Nanobody variants against a bacterial Hpt domain protein

The target is a bacterial Hpt domain protein.

Target sequence: MNFNEMAETIGLDEQDFREMAELFVSVGVADLDKLREAYANRNCQGVVMSAHSLKGASANLGFNDIYEIARRVEADARAQKLDGAGEAIGELERKLAGISAALGHH

Starting nanobody sequence: EVQLQASGGGLVQAGGSLRLSCAASRSLLRFGTMGWYRQAPGKQRELVASINLPGITDYPDSVKGRFAISRDNAENTVYLQMNSLKPEDTAVYYCNTENLRRNEFWGQGTQVTVSS

Co-folded model of the target and the binder:
């Protein structure tokens, strides 16, 4: 993971980008918890809302793999389809943990 | 204190142009989506343009092709170029930013009045 390259893409220095990535992980974990709870309750609107939030945050920082997963989950939930959401939650958890590790948290 | 201030409004004849600007302190611009909204008397506030950190934009059909949003991340400033103005564009225009914690910050509005 190249935080300096990602920072340059959006016009930030690396330290500012790292601060945003810290916030993104914190917010992302909270959104993922909401997504997991909504999925467990088969609450499609709750899945839409939490996936939408994660999609927007990931787009801002250029975490494109997280963005694509969240976009797919949101679109499927709007169509009242939750079949892939369980696997997506696992993928999102691993990716958030990967960013956290790259920031120096273990 | 107010951390976002929209400026550049005024009175213009139909068909004219205006350029709005909105500057934010770096601490308020926490790398989120920035946008312009407008509110005419008796109407709900509506999105006019948004732009995220990478520069991806979004516009409602009512202004698409006439308005252009841009941002300068180094200067923490967002701009709205408004062309081919119509009387229906008359409103108070507000700039807004939303940080990753989903806290919204709103500027004081600037009046745009388009006369026929």
């Amino acid at each position: 993971m190249n935080f300096n390259e990602m920072a340059e893409t959006i016009g930030l220095d690396e330290q500012d980008f790292r601060e945003m990535a810290e916030l993104f992980v914190s917010v992302g974990v909270a959104d993922l918890d909401k997504l997991r709870e909504a999925y467990a309750n088969r609450n499609c609107q709750g899945v839409v809302m939490s996936a939408h939030s994660l999609k927007g945050a990931s787009a801002n920082l250029g975490f494109n793999d997280i963005y694509e997963i969240a976009r797919r989950v949101e679109a499927d939930a709007r169509a009242q389809k939750l079949d892939g959401a369980g696997e997506a939650i696992g993928e999102l958890e691993r990716k958030l943990a990967g960013i956290s590790a790259a920031l120096g948290h273990h | 204190e107010v951390q976002l201030q929209a400026s550049g409004g005024g009175l213009v004849q139909a068909g004219g142009s205006l350029r709005l600007s909105c500057a934010a302190s770096r601490s308020l611009l926490r790398f989120g989506t920035m946008g312009w909204y407008r509110q005419a008397p008796g109407k709900q506030r509506e999105l006019v343009a948004s732009i995220n950190l990478p520069g991806i934009t979004d516009y409602p059909d009512s202004v698409k092709g006439r308005f252009a949003i841009s941002r300068d991340n180094a200067e923490n400033t967002v701009y709205l170029q408004m062309n081919s103005l119509k009387p229906e564009d008359t409103a108070v225009y507000y700039c807004n930013t939303e940080n990753l914690r989903r806290n919204e910050f709103w500027g004081q509005g600037t009046q745009v009045t388009v006369s026929s």

All structures and effects on binding described here are computed predictions, not measurements.

1. If R30M in CDR1 and P54L in CDR2 are applied to the binder, predicted binding falls far below that of the starting design, which serves as the reference until a variant betters it. Binder R30 only grazes target M20, while P54 rests against target I10, A59 and N60. The variant cannot be placed reliably on the target, so its contacts are unknown and the loss cannot be assigned to either edit. Both are dropped.

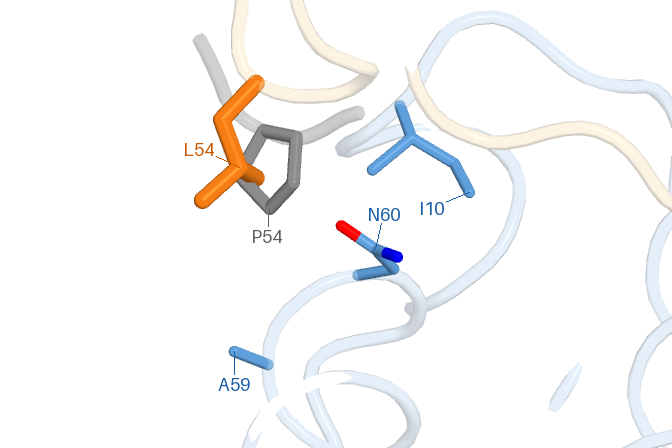
The P54L edit, with the old side chain in gray, the new one in orange, and target I10, A59 and N60 in blue. In every panel, a dashed line is a polar contact in that particular model; some don't hold up in repeat predictions, and the text doesn't count them.

2. The entry for L53F, in CDR2, is a predicted regression from the reference. Binder L53 lies against target I10 and N60, and its backbone forms a hydrogen bond to N60. Phenylalanine is also hydrophobic, yet no dependable complex emerges, which suggests that the larger, flat ring fits less well than the branched side chain. Leucine stays.

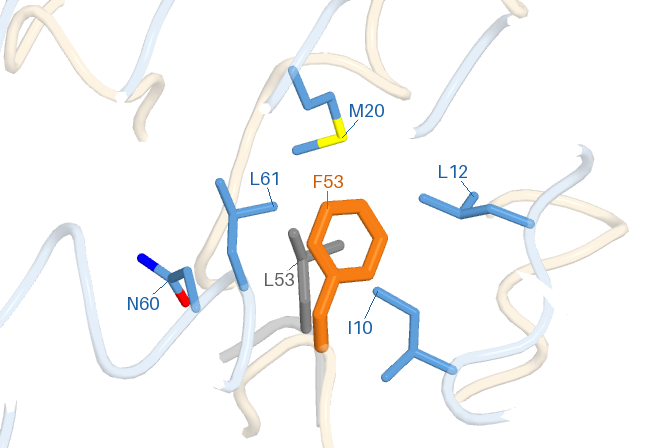
The L53F edit among target I10, L12, M20, N60 and L61.

3. Binding by the variant with L53Y in CDR2 and R101I in CDR3 is predicted to trail that of the reference. One edit replaces the leucine beside target I10 and N60 with a ring, and the other shortens and neutralizes the side chain that meets target L23. The new pose is uncertain. A poor aromatic fit would agree with variant 2, but R101I may contribute, and neither edit is kept.

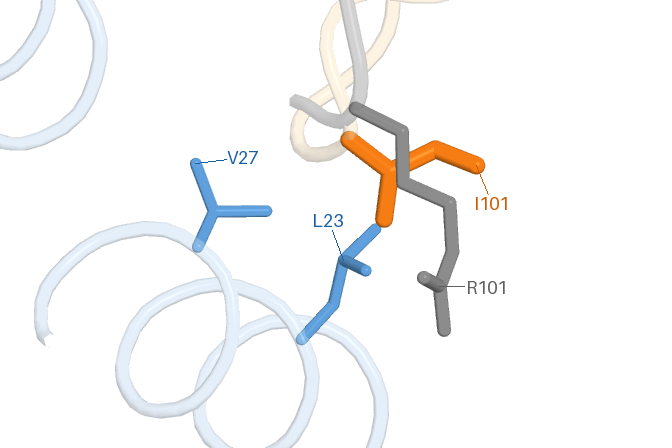
The R101I edit near target L23 and V27, with the variant superimposed on the earlier design's pose.

4. If the binder takes P54A in CDR2 and R102E in CDR3, binding is expected to go down. Alanine offers target I10, A59 and N60 less surface than proline and leaves the loop more flexible. R102E reverses the charge of a side chain that only brushes target S53. With no trustworthy pose, the contacts cannot explain the decline, and the pair is discarded.

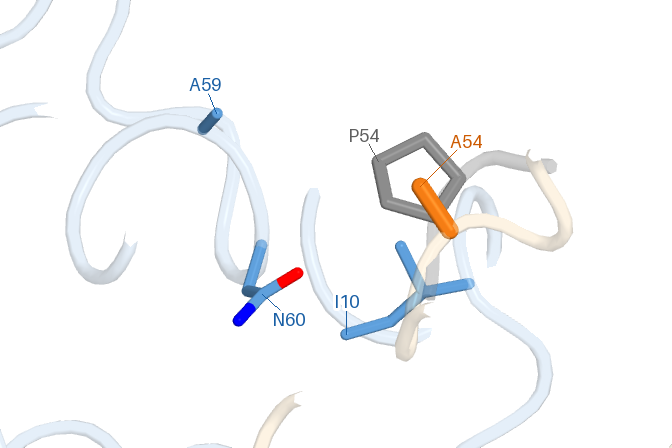
The P54A edit beside target I10, A59 and N60.

5. For T33V, in CDR1, the prediction is a regression from the reference. Binder T33 forms a hydrogen bond to target N60. Valine has almost the same shape but carries a methyl in place of the hydroxyl, so its side chain cannot make that bond. The missing polar group is the likely cause, although the variant's placement is too doubtful to confirm it. Threonine is retained.

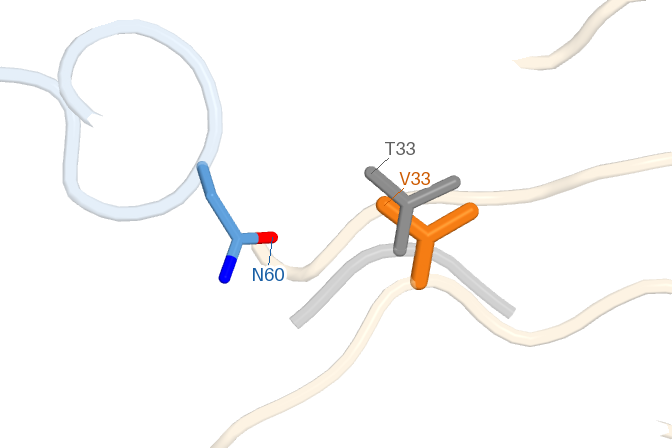
The T33V edit next to target N60.

6. Predicted binding by the F31A variant surpasses that of the reference. In CDR1, binder F31 presses against target M20, whereas alanine hardly reaches it. Less contact does not itself explain a gain, but removing the ring may let neighbouring side chains settle, and binder L53 now reaches target M20 as well. This variant becomes the reference.

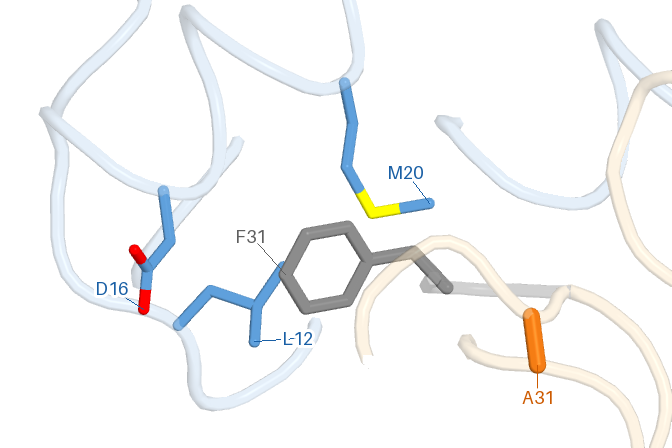
The F31A edit near target L12, D16 and M20.

7. If L53Y in CDR2 and L100I in CDR3 are applied, computed binding goes down sharply. In the reference, binder L53 meets target I10, M20 and N60, and binder L100 sits in a hydrophobic patch formed by the target's helical residues M20, L23, F24 and A57. Tyrosine adds bulk, and isoleucine moves the branch closer to the backbone. Either could spoil a close fit, but no reliable pose is available to show which. Both leucines stay.

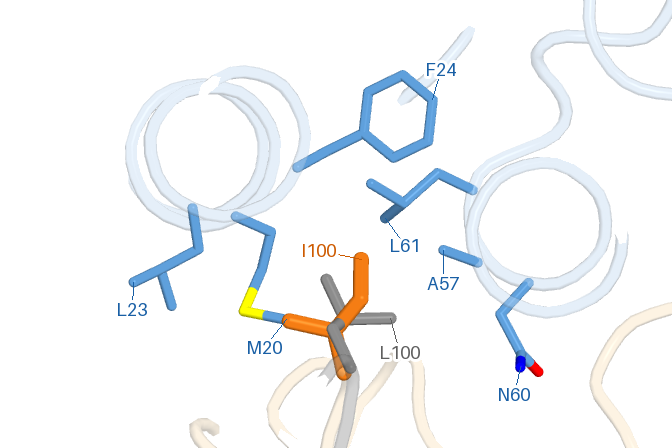
The L100I edit among target M20, L23, F24, A57, N60 and L61.

8. The entry for T33L in CDR1 with P54D in CDR2 is a large predicted regression. Binder T33 makes only glancing contact with target N60 in this reference, while P54 lies against target I10 and N60. Leucine removes a hydroxyl and adds volume, and aspartate would bring a charge near the nonpolar I10. Both are plausible costs, though the variant has no well-defined placement. The reference stands.

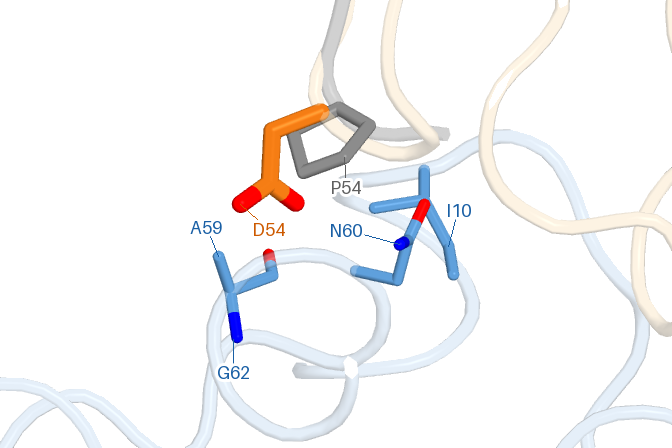
The P54D edit near target I10, A59, N60 and G62, with the variant overlaid on the earlier design's pose.

9. Modelled binding by the variant with P54S in CDR2 and L100R in CDR3 trails the reference by a wide margin. Serine replaces the ring that meets target I10 and N60. Arginine would have to bury a charge among target M20, L23, F24 and A57 or leave that patch empty. This seems the greater liability, but the edits are not separated and no credible pose results. Neither is adopted.

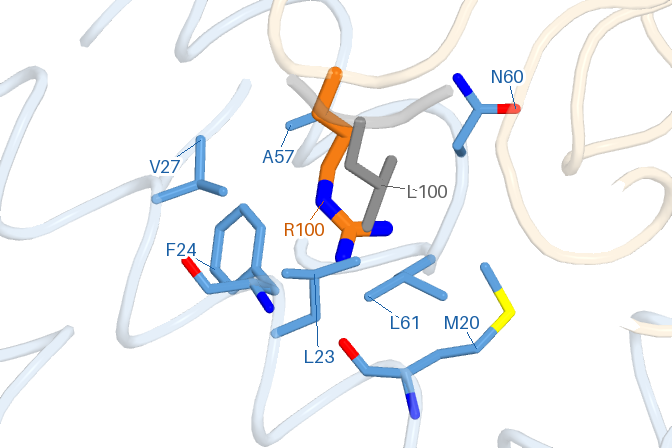
The L100R edit near target M20, L23, F24 and A57, with the variant superimposed on the earlier design's pose.

10. If R102E and N103E are applied to CDR3, predicted binding goes up. Binder R102 only skims target H52 and S53, whereas E102 forms a hydrogen bond to S53, whose hydroxyl is a natural partner for a carboxylate. Binder position 103 has no consistent contact before or after. The new bond is a plausible contributor, but the edits come together and both make the loop more negative. The pair is carried forward, although R102E belongs to a losing pair in variant 4.

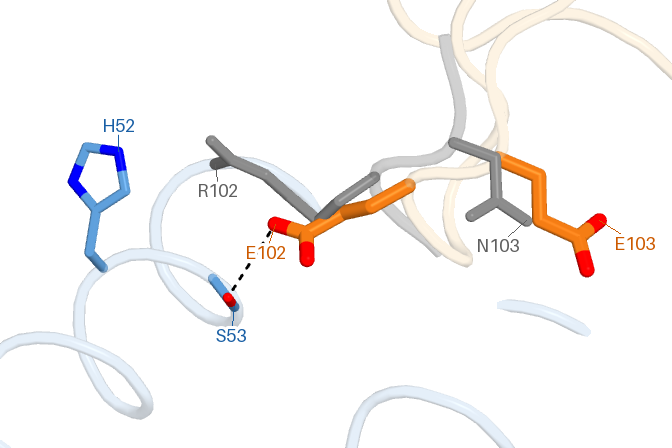
The R102E and N103E edits with target H52 and S53.

11. For L29F in CDR1 with E104Q in CDR3, the prediction is a large improvement on the reference. Neither position holds a lasting contact with the target, before or after. Elsewhere, binder E102 settles against target S53, binder R30 leaves target M20, and framework residue N73 loses its hydrogen bond to the backbone of target I10. These shifts do not explain so large a gain, which may arise indirectly from loop shape or charge. Both edits enter the reference.

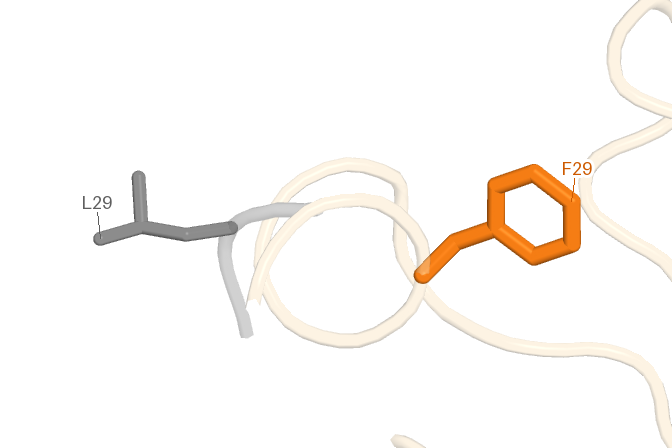
The L29F edit, with the old binder overlaid on the new pose and no target residue near enough to be drawn.

12. Binding by the variant with R26A in CDR1 and L100F in CDR3 is predicted to fall far behind that of the reference. Alanine gives up the salt bridge between binder R26 and target D16 and offers no steady contact in return. F100 meets the same target residues as L100, now M20, L23, F24, A57, N60 and L61. The lost bridge is the visible change, but having the same neighbours does not guarantee that the ring fits equally well. Both edits are dropped.

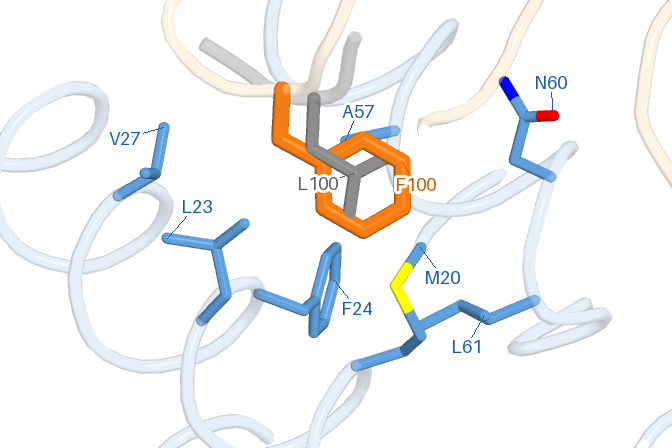
The L100F edit among target M20, L23, F24, V27, A57, N60 and L61.

13. If R101Q is applied to CDR3, computed binding stays about flat. Glutamine lies against target L23 just as arginine does. The contact probably relies on the methylene groups that both side chains share, with little need for the positive charge. The reference keeps R101.

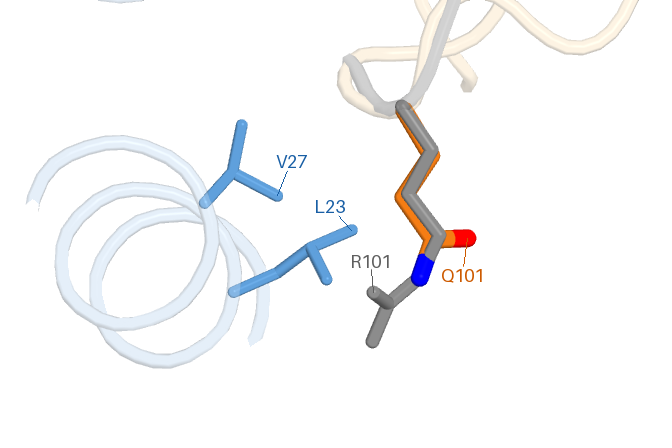
The R101Q edit beside target L23 and V27.

14. The entry for R30W in CDR1 with N52S in CDR2 is a large predicted regression. In this reference, binder R30 lies along target L12 and D16 and forms salt bridges with target D16 and E19. Tryptophan instead rests on target I10, G11 and L12, with no polar bond to replace the bridges, which may be a poor exchange. Binder S52, like N52, only brushes target A59 and N60, but an effect on its own loop cannot be excluded. Neither edit is kept.

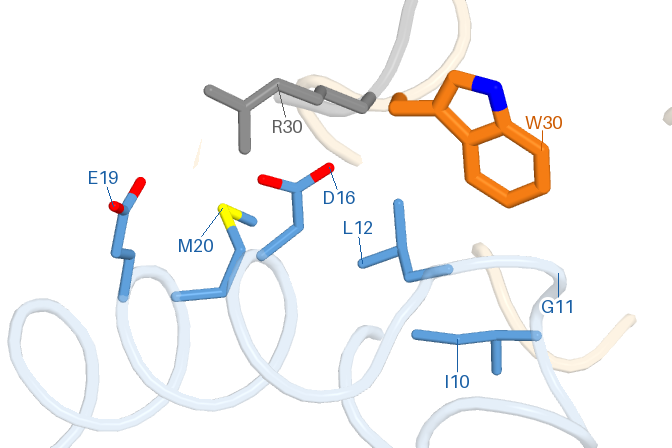
The R30W edit with target I10, G11, L12, D16, E19 and M20.

15. Predicted binding by the variant with R26H in CDR1 and L53F in CDR2 lags far behind that of the reference. Histidine reduces the salt bridge with target D16 to a hydrogen bond. F53 keeps leucine's contacts and adds target L12 and M20, and binder R101 gains target V27. However, binder P54 loses its close fit to target I10, as does binder E102 to target S53. The ring may displace its neighbours, compounding a weaker pairing at D16. The reference is unchanged.

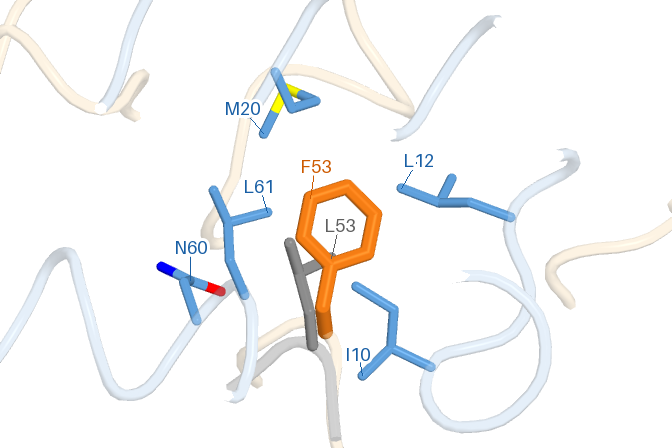
The L53F edit surrounded by target I10, L12, M20, N60 and L61.

16. If R30G is applied to CDR1, binding is expected to go down. Glycine loses the salt bridges to target D16 and E19 and the contact with target L12, leaving only a faint touch on target M20 and L23. Binder N73 regains its hydrogen bond to the backbone of target I10, but binder T33 loses the one it makes to target N60 in this reference. This lone edit suggests that a side chain at position 30 is useful, for its contacts or for restraining the loop. The edit is discarded.

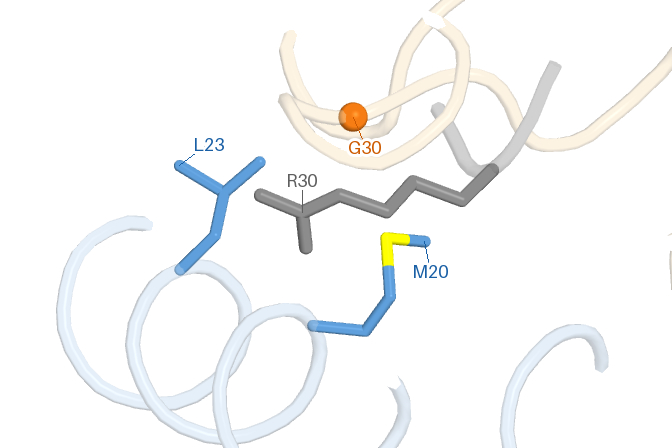
The R30G edit near target M20 and L23, with the old binder overlaid on the new pose.

17. For R30Y in CDR1 with P54T in CDR2, the prediction is an improvement on the reference. Tyrosine gives up the salt bridges to target D16 and E19, lies against target loop residues G11 and L12 and, unlike tryptophan, forms a hydrogen bond to the G11 backbone. Threonine keeps the contact with target I10 and forms a hydrogen bond to the backbone of target A59, while binder N52 takes up close contact with target N60. Each new side chain combines nonpolar surface with a hydroxyl, which may repay the lost bridges, though neither can be credited alone. Both are kept.

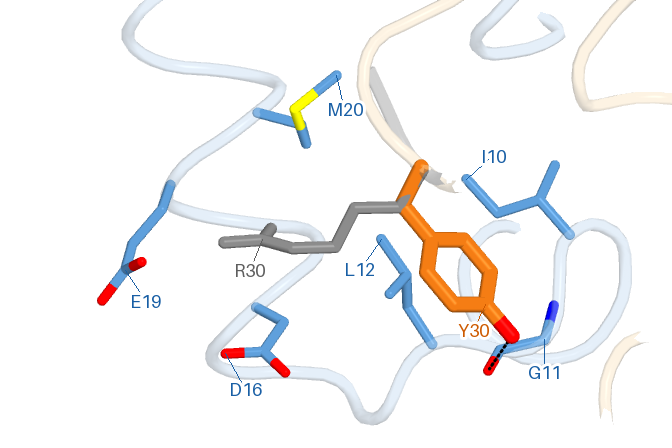
The R30Y edit with target I10, G11, L12, D16, E19 and M20.

Variant 17 is the best design overall, carrying L29F, R30Y, F31A, P54T, R102E, N103E and E104Q. Its predicted binding is far better than that of the starting design, and its interface is modelled with confidence.

Final sequence: EVQLQASGGGLVQAGGSLRLSCAASRSLFYAGTMGWYRQAPGKQRELVASINLTGITDYPDSVKGRFAISRDNAENTVYLQMNSLKPEDTAVYYCNTENLREEQFWGQGTQVTVSS

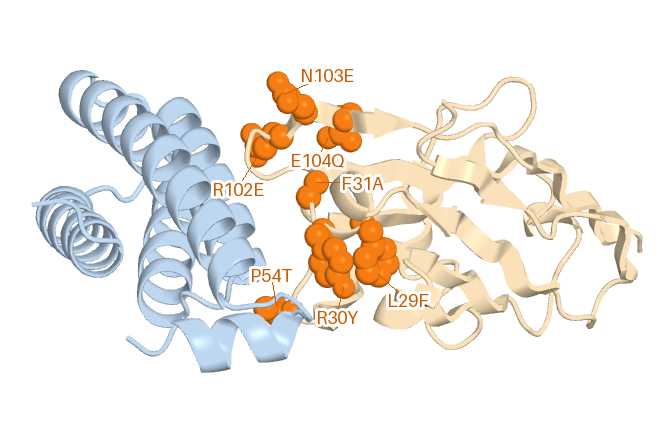
The whole final complex, with the target in pale blue, the binder in pale orange and the side chains that differ from the start as orange spheres.

Against this target, the predictions favor a hydrophobic centre built on two binder leucines. L100 fills the patch of target M20, L23, F24, A57, N60 and L61, and L53 fits against target I10 and N60, bonding to the latter through its backbone. Beside them, arginine or glutamine at binder position 101 serves about equally against target L23.

Around that centre they favor well-placed polar groups. Binder R26 pairs with target D16, binder T33 with target N60, and binder E102 with target S53. The target's backbone is a partner too, with G11 bonding to binder Y30 and A59 to binder N52 and T54. Alanine is preferred to phenylalanine at binder position 31, and binder F29 and Q104 are favored as a pair despite having no steady target contact.

The predictions disfavor phenylalanine at binder position 53, valine at 33 and glycine at 30, each tested alone. On the weaker evidence of paired edits, they also argue against replacing binder L100 or R26, and against tyrosine at 53, methionine or tryptophan at 30, and leucine, alanine, aspartate or serine at 54. Overall, they appear to reward side chains that fit closely and find a polar partner more than those that simply touch more of the target.